# Substitutions in a minibinder designed against bacterial gluconokinase

Target, gluconokinase: MATPSDTKTDGADMIYILMGVSGSGKTTVGQLLAQRLGCGFHDADAFHSDANKAKMHAGVPLTDEDRWPWLAAMRAAIDAARAEGRTHVFTCSALRQAYRDRLTPPDGGVTFVFMKGDASLIGTRLSARTEHFFNPDLLQSQFDTLEEPSDALVLDIRQSPEALVATILQATVPQGAGAAR

Starting binder, 63 residues: MSEEERLAEMREIVEEMIDMAAEDPLFRSFAKYLERKYIKATTIEDLEEIKEDNYKAQWEVFS

Predicted complex (target, then binder):
């Protein structure tokens, strides 16, 4: 087994998982963060099997048995990035602790970033989007299900995407490496 | 298959879909929305819209 080098930990070897309800800004902030770090980016929908896509197209709801392979595929991508020493940004609603546990390697090595906002703000943002499905009861279901993480970096989505990314970088990238000016 | 038989078959599919959504915490309140639409549904097009709403909701939650 190769020994990990701690000289590679200036924030470039970090796995970020932006989490939160639909409309919280996960994709926008995640893409900008990946751009600023010069690393790859994946939404969670990249990891659905063809079988799951077909079920959803047919109007057949996914079950827990369908969800675990989806989370496992994302976890495999996390493990691959870590093994290669790559920083990578993922988004995933990850509303329940059990989902976050399945994404987290046994030794840790991921940083959850919780995109926190109230239902009123998020509902307003979603209702203004013309190519997006908005339903207040779906949003309510997500808030009812949400188990707020105790070990995530919590962000206030009232801030701009640029301010949110700056906060993530300040919290996760060592400042002594050149944060001056 | 007659139009009436097609409608009845589609109703069974949508009812099962709504029942499954109602049993899942991720969709519980949304399932009530689907049921409200279902009560008013009279045509195959109405039922297809309910299926489409559920499809979009699935993608929204699992993306």
């Amino acid at each position: 087994m190769a020994t990990p080098s701690d000289t590679k930990t200036d924030g470039a070897d970090m796995i970020y998982i932006l989490m939160g309800v639909s409309g919280s800004g996960k994709t926008t902030v995640g893409q900008l963060l990946a751009q600023r770090l010069g690393c790859g980016f994946h939404d969670a929908d990249a990891f659905h099997s063809d079988a799951n896509k077909a079920k959803m197209h047919a109007g057949v709801p996914l079950t827990d048995e369908d969800r675990w392979p989806w989370l496992a595929a994302m976890r495999a991508a996390i493990d691959a990035a870590r093994a290669e020493g790559r920083t990578h940004v993922f988004t995933c609603s990850a509303l329940r602790q059990a989902y976050r546990d399945r994404l987290t390697p046994p030794d840790g090595g991921v940083t959850f970033v919780f995109m926190k906002g109230d239902a009123s703000l998020i509902g307003t943002r979603l209702s203004a989007r013309t190519e997006h499905f908005f339903n207040p009861d779906l949003l309510q279901s997500q808030f009812d299900t949400l188990e707020e993480p105790s070990d995530a970096l919590v962000l206030d989505i009232r801030q701009s995407p640029e301010a949110l990314v700056a906060t993530i970088l300040q919290a996760t990238v060592p400042q002594g490496a050149g944060a001056a000016r | 298959m007659s139009e009436e038989e097609r409608l009845a078959e589609m109703r069974e599919i949508v009812e099962e879909m709504i029942d499954m959504a109602a049993e899942d915490p991720l969709f519980r309140s949304f399932a009530k929305y689907l049921e409200r639409k279902y009560i008013k549904a009279t045509t195959i097009e109405d039922l297809e819209e309910i299926k489409e709403d559920n499809y979009k909701a699935q993608w929204e939650v699992f993306s």

The binder has three helices. Helix 1 rests on target P61, the following loop reaches target R67, Y99 and T145, and helix 2 lies along target residues 133 to 141. Helix 3 and the C-terminal tail run between target M56 and F133 toward target W70.

All structures and binding outcomes described here are computed, and none has been tested by experiment. Each mutant is made from, and compared with, the running best, which is initially the starting binder. Substituted positions always belong to the binder.

## The first loop, its flanking helices and the tail

D to E at position 24 with F to M at position 30 is computed to be unfavorable. In the starting binder, D24 forms a salt bridge with target R67, while F30 lies against target F133, N135 and L138. The mutant cannot be placed reliably on the target. A longer acid or a missing aromatic ring could each disturb the fit.

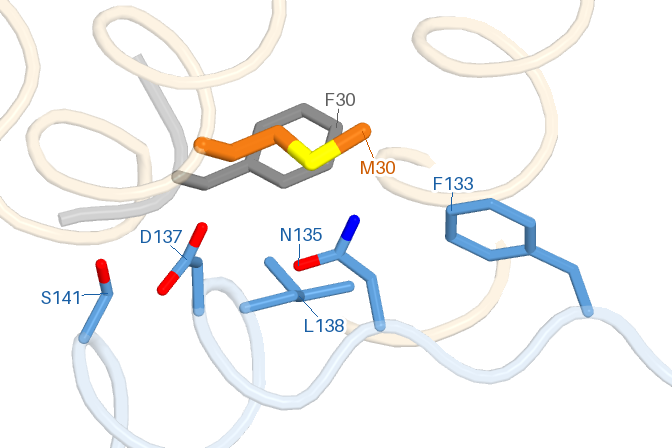
F to M at position 30 near target F133, N135 and L138, with the old side chain gray, the new one orange and target residues blue. In every panel, a dashed line is a polar contact in that particular model; the text goes by what most predictions agree on, which may be fewer bonds.

M to N at position 17 with W to R at position 59 is computed to be favorable and becomes the running best. Binder N17 keeps the contact with target P61 and adds a hydrogen bond to the backbone of target G59. In helix 3, R59 still touches target M56 but forms a salt bridge with target D45, against which tryptophan only rested. Either new polar pairing may account for the gain.

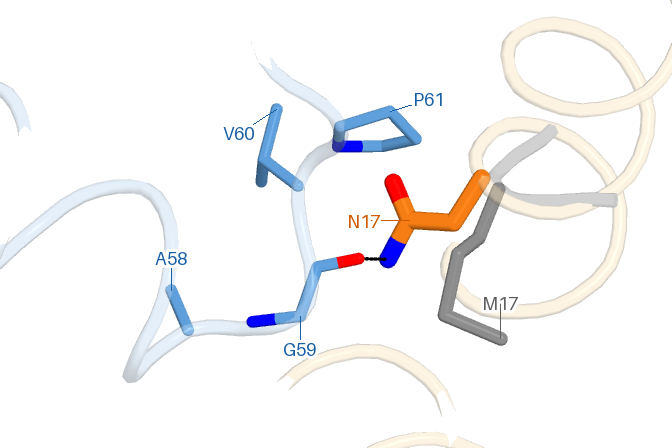
M to N at position 17 beside target G59, V60 and P61.

The next mutant combines A to E at position 21, L to F at position 26, F to E at position 30 and F to L at position 62. It is computed to be strongly unfavorable and yields no dependable complex. Plausible causes include a charge in the largely nonpolar site of binder F30, and crowding where binder L26 meets target Y99 and T145.

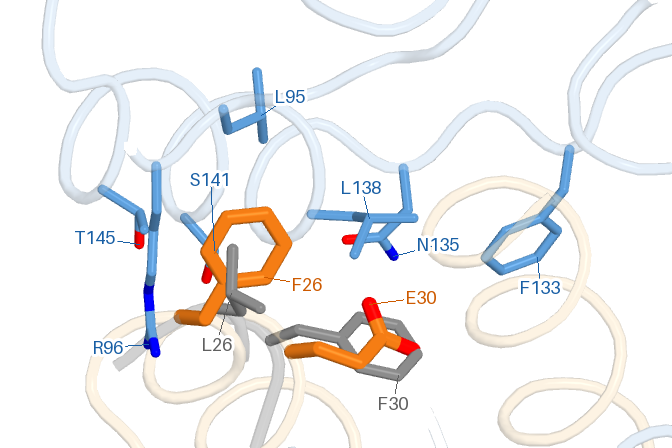
L to F at position 26 and F to E at position 30, overlaid on the earlier pose near target L95, F133, L138 and T145.

Together, L to V at position 26, R to K at position 36, R to L at position 59 and E to D at position 60 are computed to be very unfavorable. The binding mode is uncertain. Leucine cannot keep the salt bridge from binder R59 to target D45, and the shorter side chains at positions 26, 36 and 60 may fail to reach target Y99, D137 and H132, respectively.

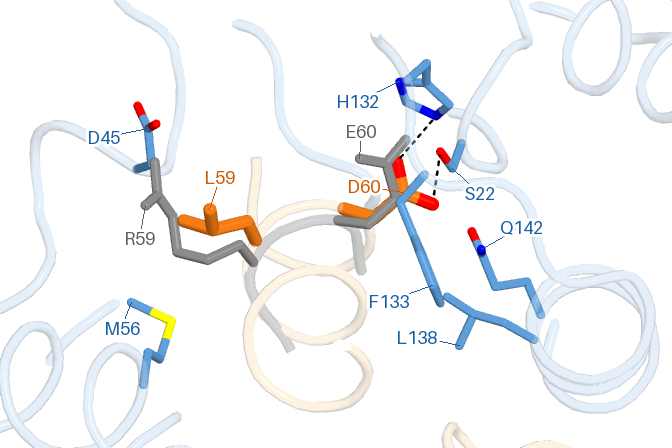
E to D at position 60 and R to L at position 59, with target S22, D45, M56 and H132.

On its own, F to L at position 62 is computed to be favorable and is carried forward. This tail residue keeps its backbone hydrogen bond to target H48 and its packing against target L62 and W70, although contact with target R67 lapses. The neighboring binder S63 now touches target D45. The smaller hydrophobic side chain may let the tail settle more comfortably.

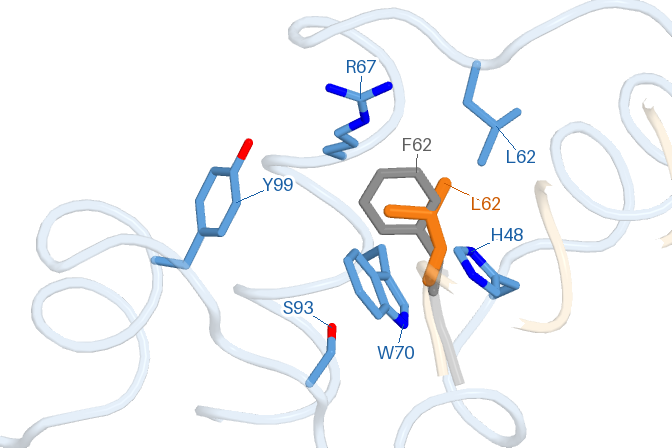
F to L at position 62 among target H48, L62, R67 and W70.

## Helix 2 and the surface around target S141

F to M at position 30 with R to A at position 36 is computed to be strongly unfavorable. Binder M30 only grazes target L138, giving up the phenylalanine's packing and backbone hydrogen bond to target S141. Alanine removes the salt bridge to target D137, and binder S29 and Y33 also lose contacts. Helix 2 appears to loosen along its length.

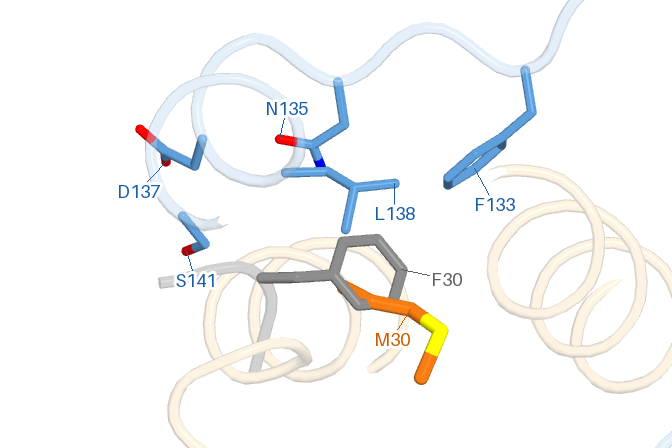
F to M at position 30, with target F133, D137, L138 and S141.

A mutant with N to M at position 17, D to Q at position 24 and R to N at position 28 is computed to be unfavorable by a wide margin. Binder M17 loses the hydrogen bond to target G59, and N28 loses the backbone bond to target S141. Binder Q24 hydrogen bonds to target R67 and L62, but a neutral amide may be a poor replacement for the salt bridge.

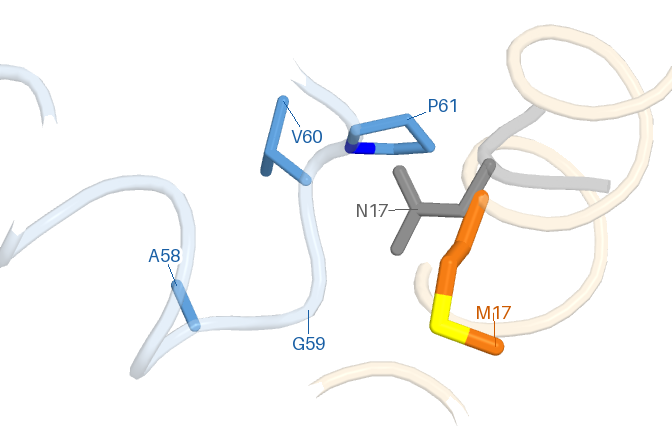
N to M at position 17 beside target G59 and P61.

S to A at position 29, I to L at position 39, K to S at position 51 and E to A at position 60 are jointly computed to be favorable, and all enter the running best. Binder A29 keeps the serine's contacts with target D137, Q140 and S141. Positions 39 and 51 have little or no contact, and binder A60 gives up a hydrogen bond to target H132. The contacts do not readily explain the gain, though alanine's preference for helices may contribute.

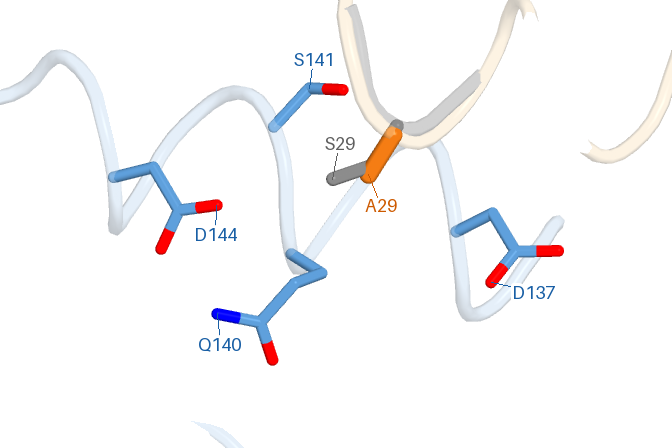
S to A at position 29 facing target D137, Q140 and S141.

## Helices 1 and 3 at the target loop around P61

Combining M to L at position 20, A to E at position 21, K to E at position 56 and Q to D at position 58 is computed to be highly unfavorable. No trustworthy arrangement emerges. In the running best, Q58 lies against target M56 and P61 and hydrogen bonds to the backbone of target L62. Aspartate is shorter and lacks the amide donor, and the added acids may suit the nonpolar surfaces of target P61 and F133 poorly.

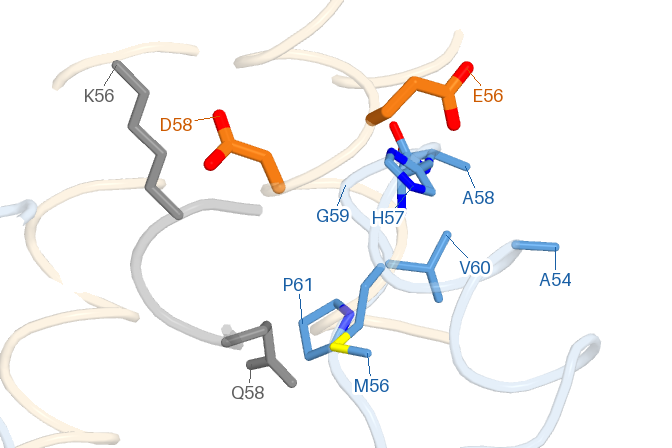
Q to D at position 58 and K to E at position 56, overlaid on the earlier pose near target M56, H57 and P61.

M to T at position 20, N to I at position 54 and A to G at position 57 are computed to be about neutral, leaving the running best unchanged. Binder T20 still touches target P61. Binder I54 exchanges a hydrogen bond to target G59 for packing against that residue and P61, while binder G57 largely loses contact with target L138. Gains and losses may cancel.

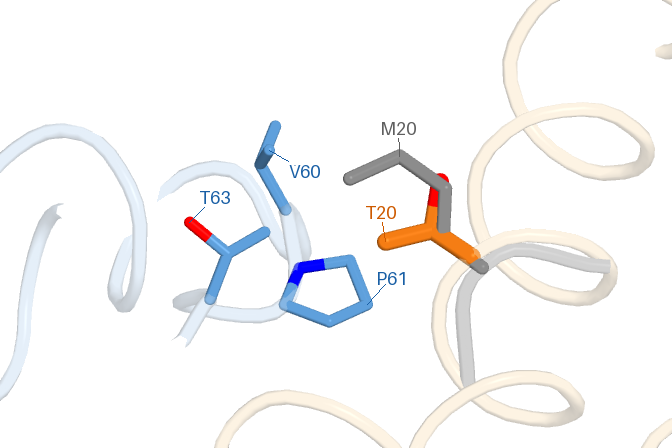
M to T at position 20 near target V60, P61 and T63.

I to R at position 13, A to L at position 21 and N to I at position 54 are computed to be favorable and are retained. Binder L21 rests on target P61, which alanine hardly reached. Binder I54 again trades its hydrogen bond for packing, and Q58 gains a bond to the backbone of target V60. Position 13 makes no lasting contact. Better nonpolar coverage of the proline is a plausible explanation, although no substitution is isolated.

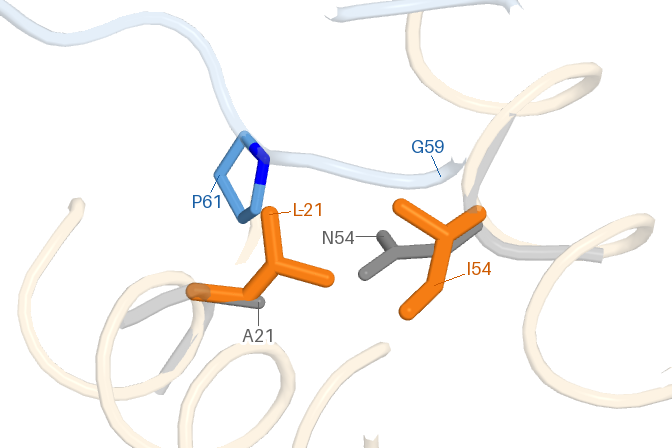
N to I at position 54 and A to L at position 21, with target G59 and P61.

The mutant carrying N to V at position 17, Q to L at position 58 and S to T at position 63 is computed to be strongly unfavorable. Binder T63 preserves the serine's contacts. Binder V17 and L58 still touch the loop, but the hydrogen bonds to the backbone of target G59, V60 and L62 disappear. This suggests that the loop needs polar partners as well as nonpolar cover.

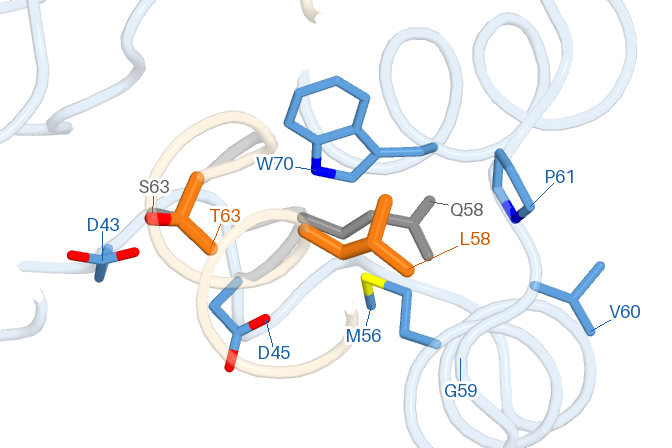
S to T at position 63 and Q to L at position 58, with target D45, M56 and P61.

## The C-terminal end and the surrounding contacts

N to M at position 17, A to H at position 29 and L to F at position 62 are computed to be unfavorable. Binder H29 adds a hydrogen bond to target D144, but position 17 loses its bond to target G59, and binder S63 no longer rests on target D45. The result is consistent with the earlier preference for leucine at position 62, although the effects cannot be separated here.

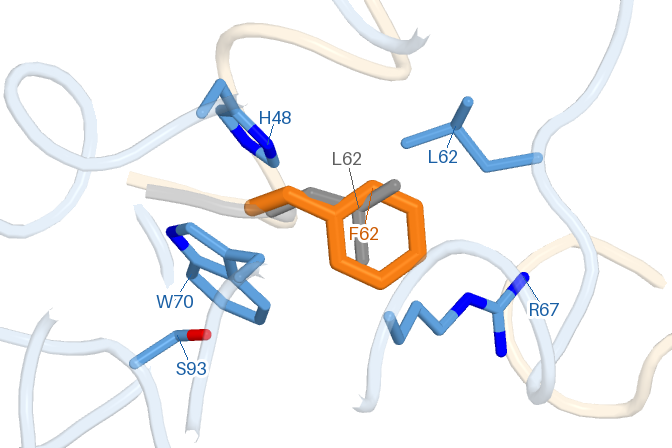
L to F at position 62 among target H48, L62, R67 and W70.

A to R at position 60, made alone, is computed to be essentially neutral and is not kept. Where alanine only brushes the target, arginine hydrogen bonds to target S22 and lies against target F133. The cost of ordering and desolvating a long, charged side chain may offset these contacts.

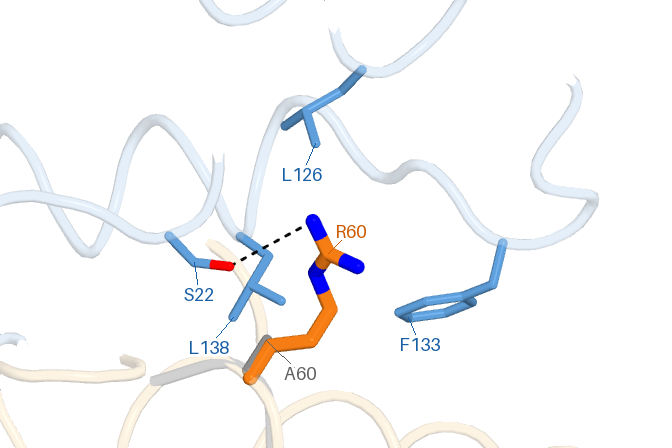
A to R at position 60 near target S22, F133 and L138.

L to W at position 21 with S to I at position 63 is computed to be very unfavorable. Binder W21 keeps contact with target P61 and adds a hydrogen bond to target G59. Binder I63, however, sets a hydrocarbon against target D43 and D45 and loses the backbone bond to target S93. Binder L26 and R28 also lose contacts, suggesting that the added bulk strains the wider fit.

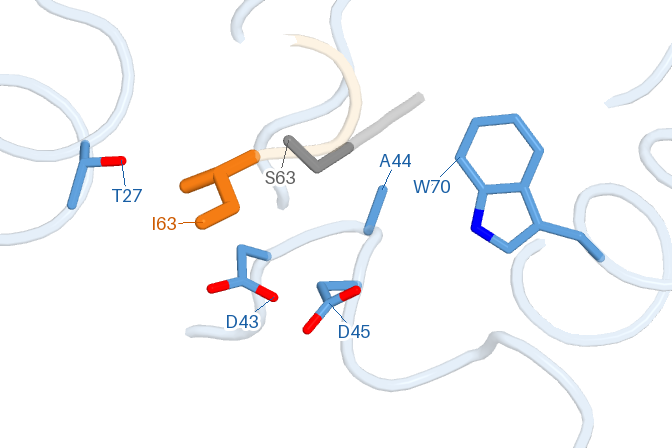
S to I at position 63 beside target D43, D45 and W70.

L to K at position 26, S to Y at position 51 and Y to Q at position 55 are computed to be strongly unfavorable. The mutant has no reliable placement, so only the earlier contacts offer clues. Lysine brings a charge to where binder L26 meets target Y99 and T145, and glutamine removes the ring that lies on target M56 and H57.

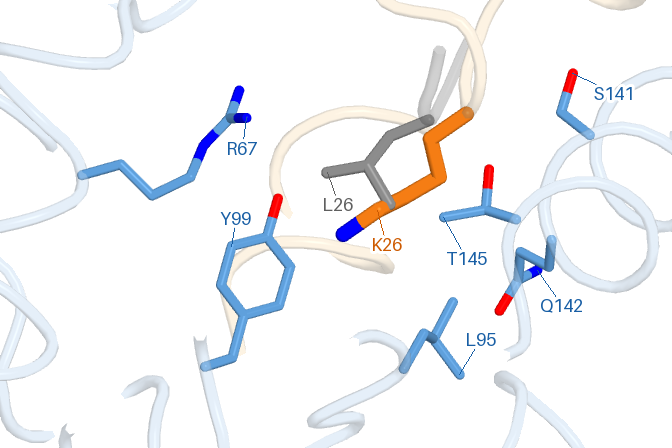
L to K at position 26, overlaid on the earlier pose near target R67, L95, Y99 and T145.

D to V at position 24, A to K at position 60 and L to I at position 62 are computed to be highly unfavorable. Binder V24 touches target P61 but cannot form the salt bridge to target R67. Although binder K60 and I62 both engage the target, the binder shifts, and its N17 and M20 leave target P61. Loss of the charge pair or the branching of isoleucine may drive this movement.

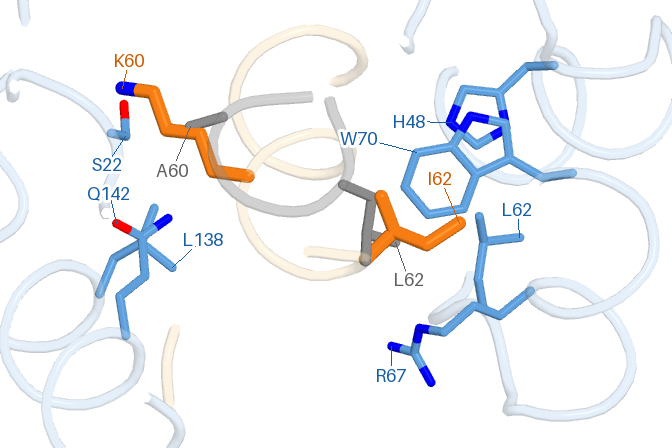
L to I at position 62 and A to K at position 60, with target S22, R67, W70 and Q142.

## The interface as a whole

The best design overall is the mutant that introduces R13, L21 and I54 into the binder. It inherits N17, A29, L39, S51, R59, A60 and L62. It is computed to be far more favorable than the starting binder, and its interface is predicted with confidence.

Final binder: MSEEERLAEMRERVEENIDMLAEDPLFRAFAKYLERKYLKATTIEDLEEISEDIYKAQRAVLS

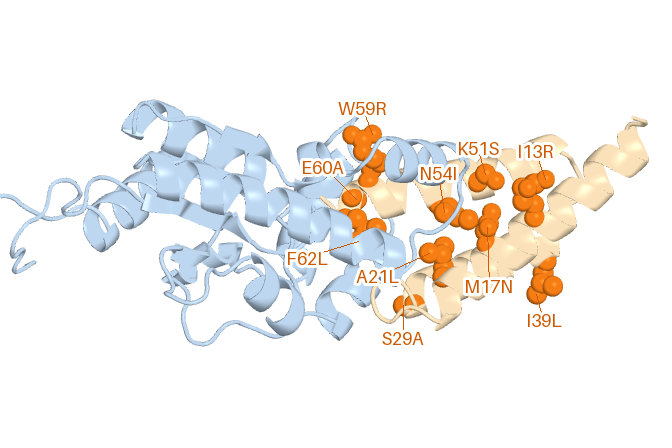
The final complex, with the target pale blue, the binder pale orange and side chains that differ from the start as orange spheres.

At the target loop around P61, the predictions favor a mixed surface. Binder M20, L21 and I54 provide nonpolar cover, while the amides of N17 and Q58 bond to the target backbone. Elsewhere, the favored designs pair binder D24 with target R67, binder R36 with target D137 and binder R59 with target D45. They also keep binder L26 against target Y99, and the aromatic binder F30 and Y55 against target F133 and M56, respectively. Most of these preferences are inferred from combined substitutions.

In the tail, the predictions directly favor leucine over phenylalanine at position 62, beside target W70, and suggest a small polar residue at position 63. Alanine suffices at positions 29 and 60, where extra hydrogen bonds bring no evident benefit. The predictions argue against breaking the salt bridges, replacing the amides at positions 17 and 58 with nonpolar groups, placing charge at positions 26 or 30, removing the ring at position 30, and setting a bulky hydrophobic residue against target D43 and D45.